The starting design was an antibody Fv directed at a DUF3906 domain-containing protein from Bacillota. All structures and effects on binding described here were computed, and none was measured. Residues are numbered sequentially along each chain, not by an antibody scheme.

Target: MQWQEVRSIYPDQYVLLEILDSHTEDNIQFVDEVALVRAIQDPDEATKELLKCKNNNIVYHTGQEKISIELRKKPLYRSR

Starting design: VH: QVQLQQSGAELVRPGTSVKVSCKASGYTFTHYSIEWIKQRPGQGLEWIGVINPADDSTNYNEKFRVKATLTADKSSSTAYMQLSSLTSDDSAVYFCARRDFAYWGQGTLVTVSA VL: DIVMTQAAPSVPVTPGESVSISCRSSKSLVDLFGFIWLFWFLQRPGQSPQVLIYRASNRHSGVPDRFSGSGSGTAFTLRISRVEAEDVGVYYCMQGLTGPRTFGSGTRLEIK

Computed backbone of the complex, before any changes:
């Protein structure tokens, strides 16, 4: 389903998602399609769920118009 | 026009049970969890618990875990709270509210009297 | 459980003046994503609570702009400018970060 569909169904709350389709521009992953795993009732639970996420799962807030994920930067510590 | 309409006042005896209803209209019932809140006369607000009608999952305030049972009926867009083993401490107004707290039921007065 | 404290049980005000109502939490209400899970409600006599402010500073639709919320972490303020007679009632803060959701004890706004 599209992100905007999820936002319409579950407004103003955290959701656990599986990323089904995405594209990358300038080191930022933009998520295009998702599967809704579940809505998350408490924000504290959302934090705990995010820390457990593996593979293509993410936690996001439906107040956000787009899902964008900054891809990991190179470690600055090695360039001392 | 989102509305939460609660069942009417209850006068009940100690040791019995009561079931309060909260009928939702004006939105898709399964899109929002229903929260339940207790208020004794002239007192503050106490959270009882929440039910998600999409999957019937619940979370309770430990204080009410044995006292209250939350259910939902998707076909009638109605959430229910059952209070068991009633005592005078259970005399209160009980509210349902949508998860965003933007919409509240009108309250249901429960009076436990011998 | 997160304890919510409203130290003032009542606040007297003259119509047209401004007033602030304070609320403190025993733990930070900021989540990992930066959202602040603090709500303000008004309960008028004989009525259900109505939401004024969600996520610390966002006015709910239809709430006059003379109501504003501020604060982060553990300390929060509801400001009411140009108080009107219709503003009389009890103001509650609530945390929505974790279960059980918990309320402050309320602050009554009184016209003097």
């Amino acid at each position: 389903m599209q992100w905007q569909e999820v936002r319409s169904i579950y407004p103003d709350q955290y959701v656990l998602l599986e990323i089904l389709d995405s594209h990358t521009e300038d080191n930022i992953q933009f998520v295009d399609e998702v599967a809704l795993v579940r809505a998350i009732q408490d924000p504290d639970e959302a934090t705990k769920e995010l820390l457990k996420c593996k593979n293509n799962n993410i936690v996001y807030h439906t107040g956000q118009e787009k899902i964008s994920i900054e891809l990991r930067k190179k470690p600055l510590y090695r360039s001392r | 026009q989102v509305q939460l309409q609660q069942s009417g006042a209850e006068l009940v005896r100690p040791g019995t049970s009561v079931k309060v209803s909260c009928k939702a209209s004006g939105y898709t019932f399964t899109h929002y969890s229903i929260e339940w809140i207790k208020q004794r006369p002239g007192q503050g607000l106490e959270w009882i618990g929440v039910i998600n009608p999409a999957d019937d999952s619940t979370n309770y305030n430990e204080k009410f875990r044995v006292k209250a049972t939350l259910t939902a009926d998707k076909s009638s867009s109605t959430a229910y709270m059952q209070l068991s083993s009633l005592t005078s401490d259970d005399s209160a107004v009980y509210f349902c509210a949508r998860r965003d707290f933007a919409y509240w039921g009108q309250g249901t007065l429960v009076t436990v009297s011998a | 459980d997160i304890v919510m404290t409203q130290a003032a049980p009542s606040v007297p005000v003259t119509p047209g003046e401004s007033v602030s109502i304070s609320c403190r939490s025993s733990k930070s209400l900021v989540d990992l994503f930066g959202f602040i899970w603090l709500f303000w409600f008004l309960q008028r006599p004989g009525q259900s609570p109505q939401v004024l402010i969600y996520r610390a500073s966002n006015r709910h639709s239809g709430v006059p702009d003379r109501f504003s919320g501020s604060g982060s972490g553990t300390a929060f303020t509801l400001r009411i400018s140009r108080v009107e007679a219709e503003d009389v009632g009890v103001y509650y803060c609530m945390q929505g970060l974790t279960g059980p959701r918990t309320f402050g004890s309320g602050t009554r706004l009184e016209i003097k």

The light chain supplied most of the interface. In CDR-L1, Asp31 hydrogen-bonded to target Tyr14, which was flanked by light-chain Phe33, Phe35 and Trp37, while light-chain Leu32 rested against target Thr47. CDR-L3 held an acidic stretch through backbone hydrogen bonds from Leu97 to target Asp44 and from Gly99 to target Asp42. Light-chain Arg101 and Arg55 formed salt bridges with target Asp42 and Asp12, respectively. Heavy-chain His31, Tyr32 and Arg99 lay along target Ile9, Pro11 and Gln13.

## Round 1

Heavy-chain Tyr32Phe/Asn52Val with light-chain Leu97Glu was disfavored by the calculation, and the starting design remained the baseline. No reliable binding mode emerged. The glutamate would have placed a negative charge beside target Asp44, a plausible liability, but the heavy-chain losses of a hydroxyl and an amide could also have mattered.

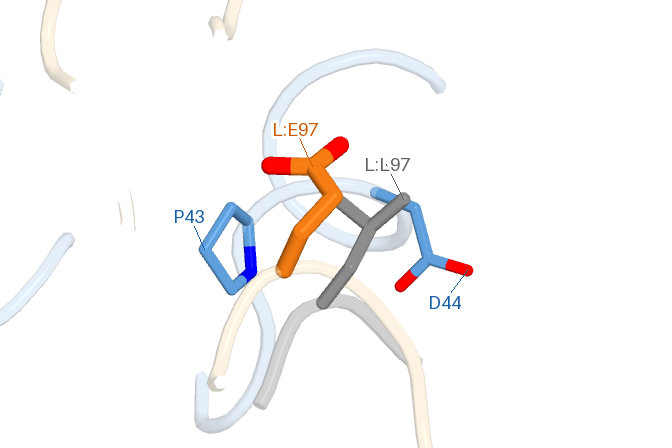
Light-chain Leu97Glu near target Pro43 and Asp44, with the old side chain gray, the new one orange and target residues blue, as in all close-ups. In every panel, a dashed line is a polar contact in that particular model; the text counts only contacts that most of the models share.

## Round 2

Light-chain Leu97Val left predicted affinity essentially unchanged and was not retained. The shorter side chain gave up its contact with target Asp44, but the backbone hydrogen bond survived, suggesting that leucine's full length was dispensable. Elsewhere, heavy-chain His31 lost its bond to the target Ile9 backbone.

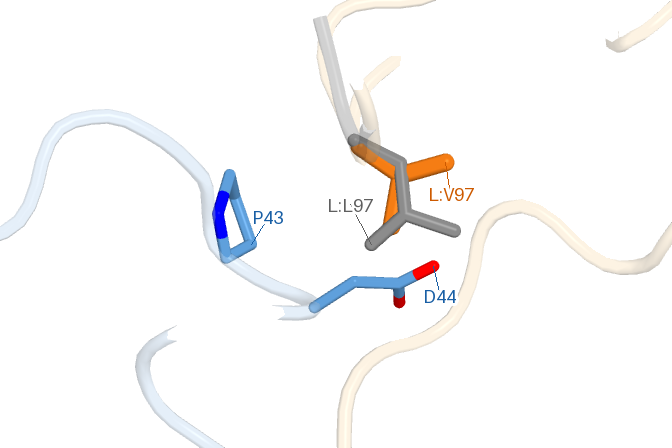
Light-chain Leu97Val beside target Pro43 and Asp44.

## Round 3

Heavy-chain Ser57Met performed about as well as the baseline in silico and was set aside. This CDR-H2 serine had only grazed target Gln41, and methionine found no consistent partner, as expected at the edge of an interface.

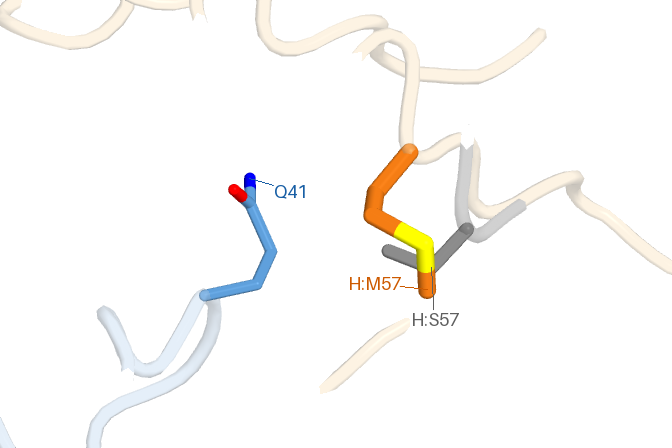
Heavy-chain Ser57Met with target Gln41.

## Round 4

Heavy-chain His31Lys with light-chain Phe33Val lowered predicted affinity, so neither was kept. The complex could not be modelled with confidence. Histidine had engaged target Ile9, while phenylalanine had covered target Tyr14, Leu50 and Val59, a hydrophobic surface that valine probably could not span. The two effects were not separable here.

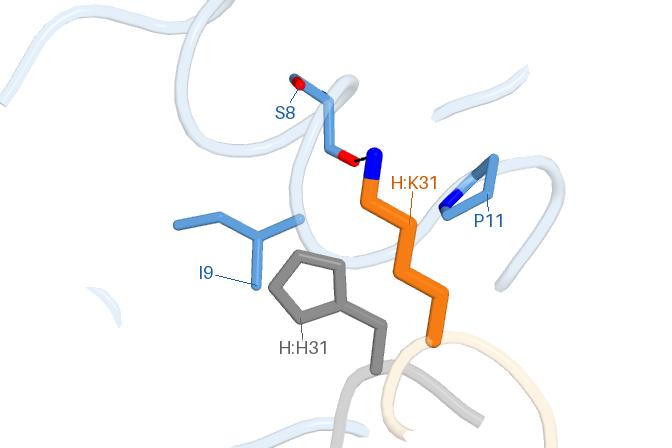
Heavy-chain His31Lys near target Ser8, Ile9 and Pro11.

## Round 5

The calculation was indifferent to heavy-chain Asn59Val with light-chain Leu97Ile, and the baseline stood. Valine lost a marginal contact with target Asp42. Isoleucine, like valine in round 2, preserved the backbone bond to target Asp44 without leucine's side-chain contact, and light-chain Thr98 gained a hydrogen bond to the same aspartate.

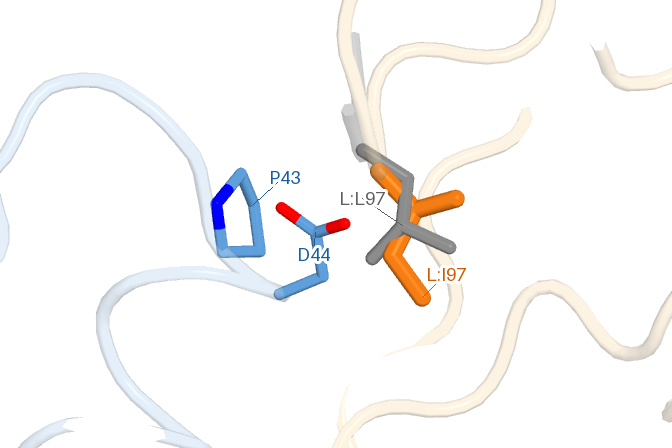
Light-chain Leu97Ile beside target Pro43 and Asp44.

## Round 6

Light-chain Val30Glu/Gly96Ser/Thr98Ala outperformed the starting design in silico and became the baseline. The mutated positions offered little explanation: residue 30 still had no steady partner, residue 96 still skimmed target Pro43, and residue 98 still lay against target Asp44. Light-chain Trp37 gained contact with target His61, while light-chain Phe35 loosened from target Tyr14 and heavy-chain His31 lost its bond to target Ile9.

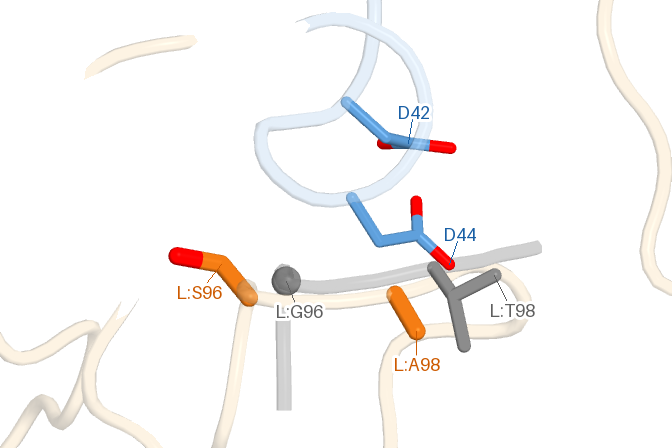
Light-chain Thr98Ala/Gly96Ser with target Asp42 and Asp44.

## Round 7

Predicted affinity was lower for heavy-chain Tyr32Gln with light-chain Leu32Gln, and the pair was dropped. The heavy-chain glutamine scarcely reached target Pro11, where tyrosine had provided the flat surface that proline rings often favor. The light-chain glutamine still met target Thr47, though with a more polar group. Either change could have been costly.

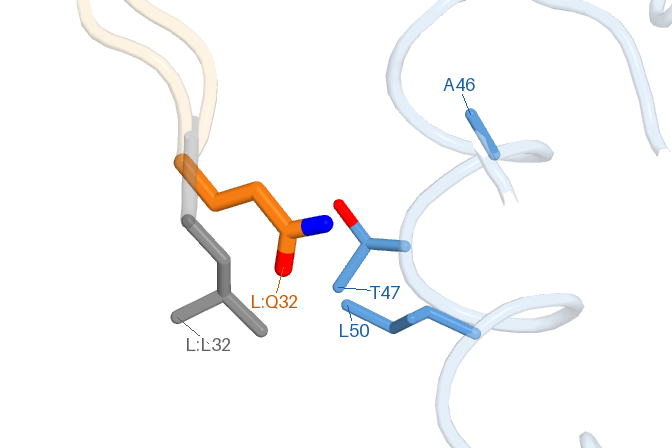
Light-chain Leu32Gln beside target Ala46, Thr47 and Leu50.

## Round 8

Light-chain Phe35Glu/Trp37Tyr underperformed in silico and was discarded. Glutamate lost the slight contacts of phenylalanine with target Tyr14 and Gln64. Tyrosine kept target Pro43 and hydrogen-bonded to target Tyr14, but lacked tryptophan's close fit against target Tyr14 and His61. The new bond apparently did not repay the lost aromatic surface.

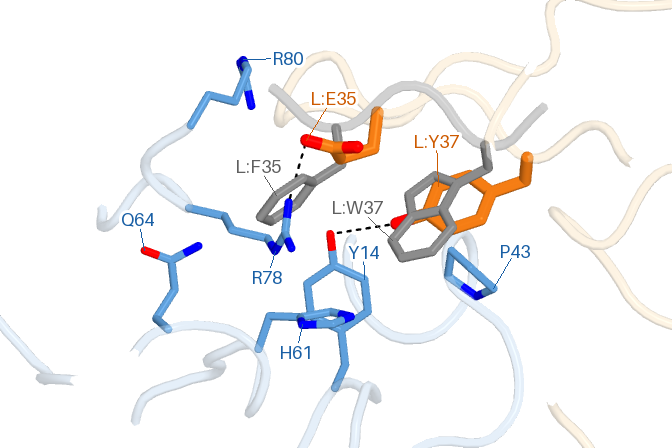
Light-chain Trp37Tyr/Phe35Glu with target Tyr14, Pro43, His61 and Gln64.

## Round 9

The calculation disfavored heavy-chain Tyr32Arg/Arg99Leu, leaving the baseline in place. Arg32 stayed against target Pro11 and added a bond to its backbone. In CDR-H3, leucine still touched target Gln13 but could not reproduce arginine's bond to the target Gln41 backbone. Heavy-chain Ser33 gained a bond to that glutamine, whereas heavy-chain His31 lost its hold on target Ser8 and Pro11. Neither mutation could be singled out.

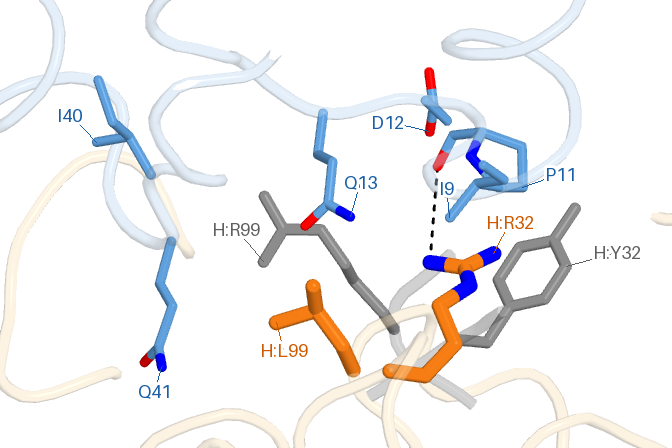
Heavy-chain Arg99Leu/Tyr32Arg with target Pro11, Gln13 and Gln41.

## Round 10

With light-chain Leu97Asn, predicted affinity was much lower, and the mutation was rejected. No dependable placement on the target was found. Since valine and isoleucine had been tolerated and the glutamate-containing variant had not, a nonpolar side chain may be needed to support the backbone bond to target Asp44.

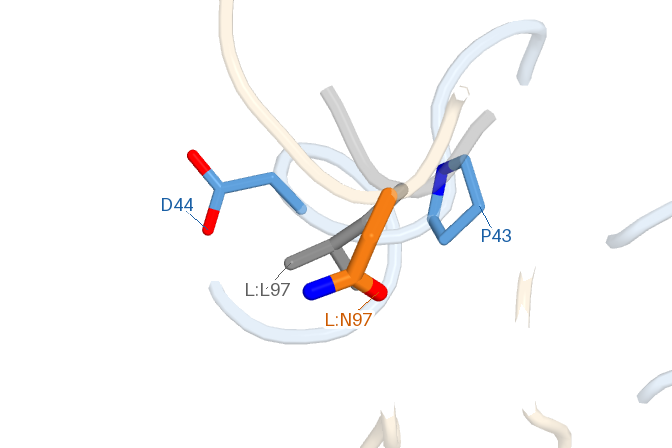
Light-chain Leu97Asn beside target Pro43 and Asp44.

## Round 11

Heavy-chain Ala54Tyr was favored by the calculation and carried forward. Alanine had only brushed target Tyr10, whereas the larger ring lay against both target Ile9 and Tyr10. CDR-H2 thus covered additional hydrophobic surface, which probably outweighed the loss of contact between light-chain Trp37 and target His61.

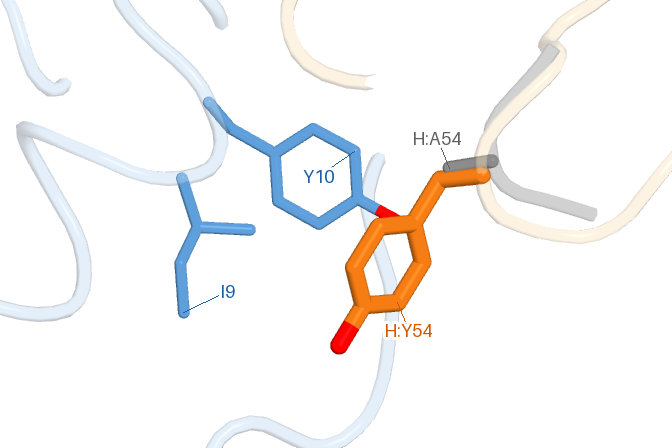
Heavy-chain Ala54Tyr with target Ile9 and Tyr10.

## Round 12

Heavy-chain His31Lys, now alone, raised predicted affinity and entered the baseline. Lysine kept the bond to the target Ser8 backbone and the contact with target Pro11, but no longer rested against target Ser8 or Ile9. The benefit may have been indirect: heavy-chain Asn52 settled against target Tyr10 and heavy-chain Arg99 bonded to target Gln13, although light-chain Phe33 left target Leu50. This made light-chain Phe33Val the likelier cause in round 4, albeit on a different background.

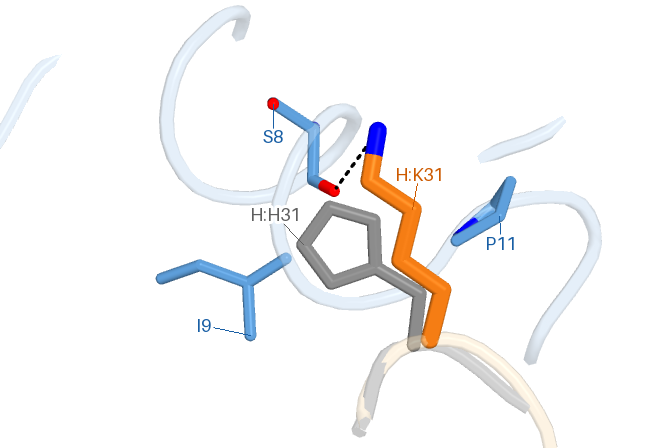
Heavy-chain His31Lys near target Ser8, Ile9 and Pro11.

## Round 13

Heavy-chain Asn52Asp/Phe101Tyr outperformed the baseline in silico and replaced it. Aspartate preserved asparagine's hydrogen bond and close contact with target Tyr10, and a carboxylate is a good acceptor for a phenolic hydroxyl. Position 101 had no steady target contact with either ring. New bonds joined heavy-chain Arg99 and light-chain Arg101 to the backbones of target Pro11 and Gln41, respectively, while light-chain Ala98 eased away from target Asp44. Credit could not be divided between the mutations.

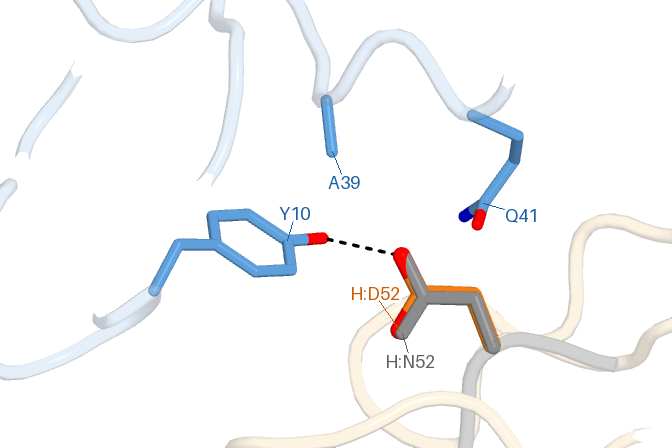
Heavy-chain Asn52Asp with target Tyr10, Ala39 and Gln41.

## Round 14

Predicted affinity was higher for heavy-chain Val50Leu with light-chain Asp31Ser, and both were adopted. Leucine remained against target Gln41, which gained a hydrogen bond from heavy-chain Asp52. Serine kept the bond to target Tyr14 but relinquished target Pro43. Its smaller size may have made room for light-chain Leu32, which now touched target Tyr14 and bonded to it through the backbone. The mutations were not tested separately.

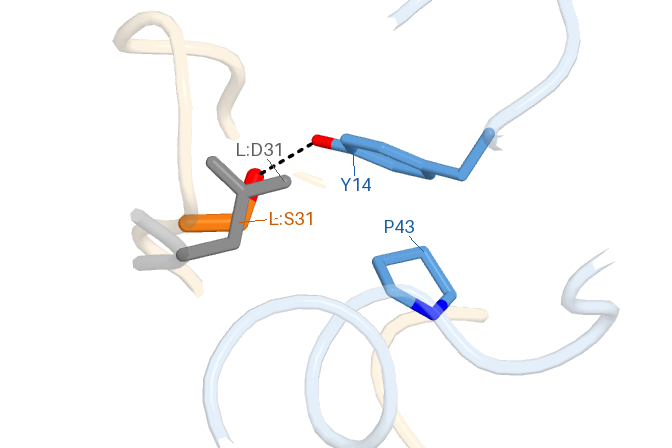
Light-chain Asp31Ser with target Tyr14 and Pro43.

## Round 15

Heavy-chain Tyr54Arg was disfavored by the calculation, so tyrosine stayed. Arginine hydrogen-bonded to target Tyr10 and the target Ile9 backbone, but lost the nonpolar contact with Ile9. Heavy-chain Asp52 also disengaged from target Tyr10. As with alanine, the comparison suggested that this site preferred broad hydrophobic coverage.

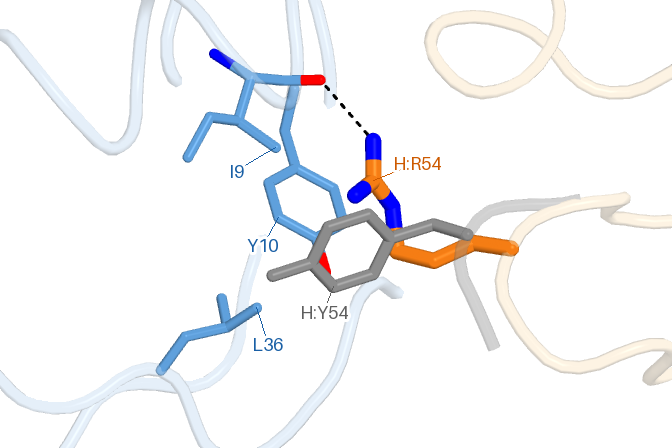
Heavy-chain Tyr54Arg with target Ile9, Tyr10 and Leu36.

## Round 16

Heavy-chain Asp52Arg with light-chain Leu32Phe underperformed by a wide margin in silico and was not kept. Phenylalanine retained leucine's contacts and added target Thr47. Arginine, longer than aspartate and opposite in charge, lost the bonds to target Tyr10 and Gln41. Heavy-chain Lys31 and Ser33 also lost their bonds to target Ser8 and Gln41, respectively. The pattern implicated the arginine without isolating it.

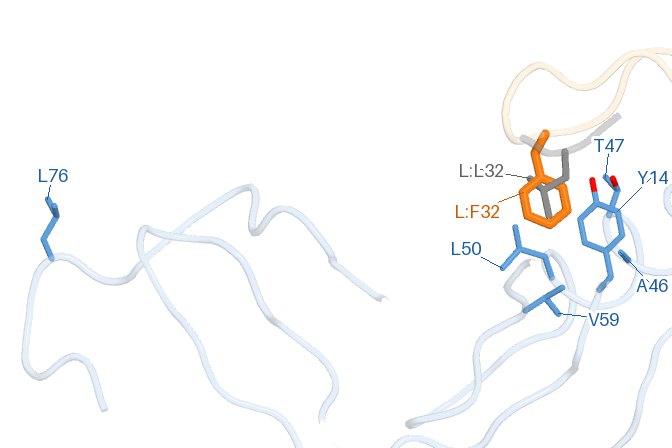
Light-chain Leu32Phe with target Tyr14, Ala46, Thr47 and Leu50.

## Round 17

Light-chain Phe33Leu lowered predicted affinity, and the baseline was unchanged. Phenylalanine had spanned target Tyr14, Tyr60, His61 and Gln64, whereas leucine reached only His61. Consistent with the valine variant of round 4, hydrophobicity alone seemed insufficient without the ring's size and shape.

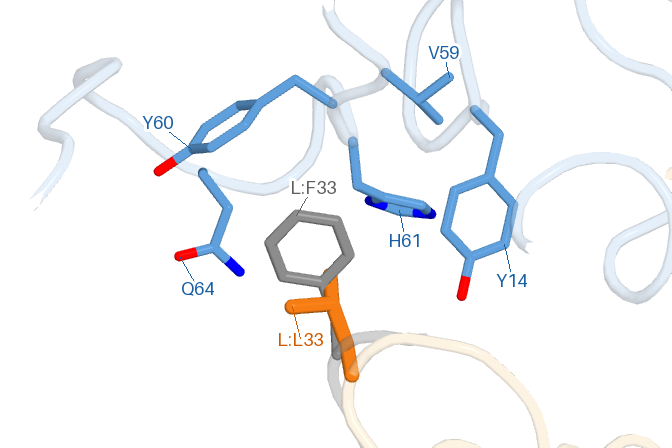
Light-chain Phe33Leu with target Tyr14, Tyr60, His61 and Gln64.

## Round 18

Light-chain Leu32Pro/Phe33Ser/Ala98Thr was strongly disfavored by the calculation and was discarded. The binding mode became uncertain. Proline lacks a backbone NH and may have disrupted the bond to target Tyr14, while serine removed the neighboring ring. Restoring threonine at position 98, on the margin of target Asp42 and Asp44, seemed a less likely cause.

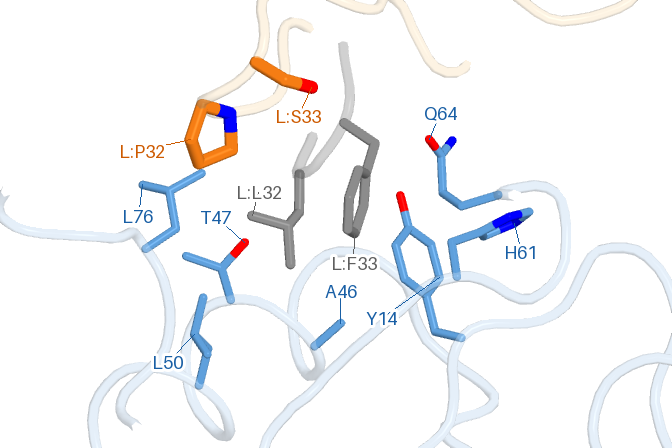
Light-chain Leu32Pro/Phe33Ser laid onto the earlier design's pose, with target Tyr14, Ala46, Leu50 and His61.

## Final design and target preferences

The round 14 design was best overall, with a confidently modelled interface and much higher predicted affinity than the start. It carried heavy-chain His31Lys/Val50Leu/Asn52Asp/Ala54Tyr/Phe101Tyr and light-chain Val30Glu/Asp31Ser/Gly96Ser/Thr98Ala.

Final design: VH: QVQLQQSGAELVRPGTSVKVSCKASGYTFTKYSIEWIKQRPGQGLEWIGLIDPYDDSTNYNEKFRVKATLTADKSSSTAYMQLSSLTSDDSAVYFCARRDYAYWGQGTLVTVSA VL: DIVMTQAAPSVPVTPGESVSISCRSSKSLESLFGFIWLFWFLQRPGQSPQVLIYRASNRHSGVPDRFSGSGSGTAFTLRISRVEAEDVGVYYCMQSLAGPRTFGSGTRLEIK

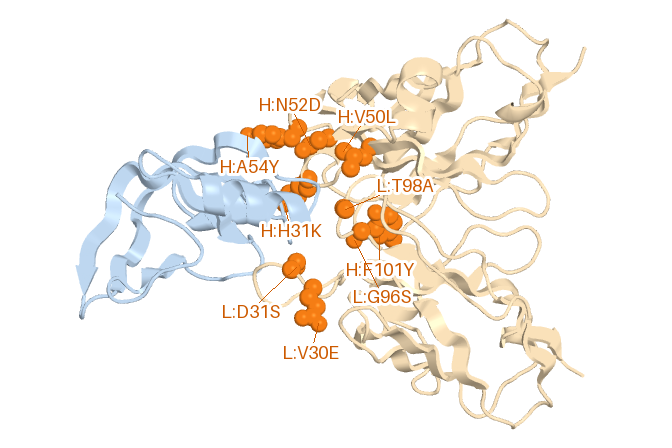
The final complex, with the target pale blue, the binder pale orange and side chains that differ from the start as orange spheres.

Around target Tyr14 and His61, the predictions favored an aromatic ring at light-chain 33 and, less certainly, Phe35 and Trp37 beside it, with a small hydrogen-bonding residue at light-chain 31 and a backbone bond from Leu32. At target Asp42 and Asp44, they favored an aliphatic residue at light-chain 97, and the best design kept the CDR-L3 backbone bonds and the light-chain Arg101 salt bridge.

Along target Ser8 to Gln13, the preferred heavy-chain residues were lysine at 31 and tyrosine at 54. Evidence from combined mutations also supported heavy-chain Tyr32 against target Pro11, Arg99 as a donor to the target loop, and a short acceptor at 52 bridging target Tyr10 and Gln41.

The predictions argued against shrinking light-chain Phe33, placing a polar residue at light-chain 97, or putting arginine at heavy-chain 54 and probably 52. Extra hydrogen bonds generally did not compensate for the loss of a well-fitted aromatic side chain.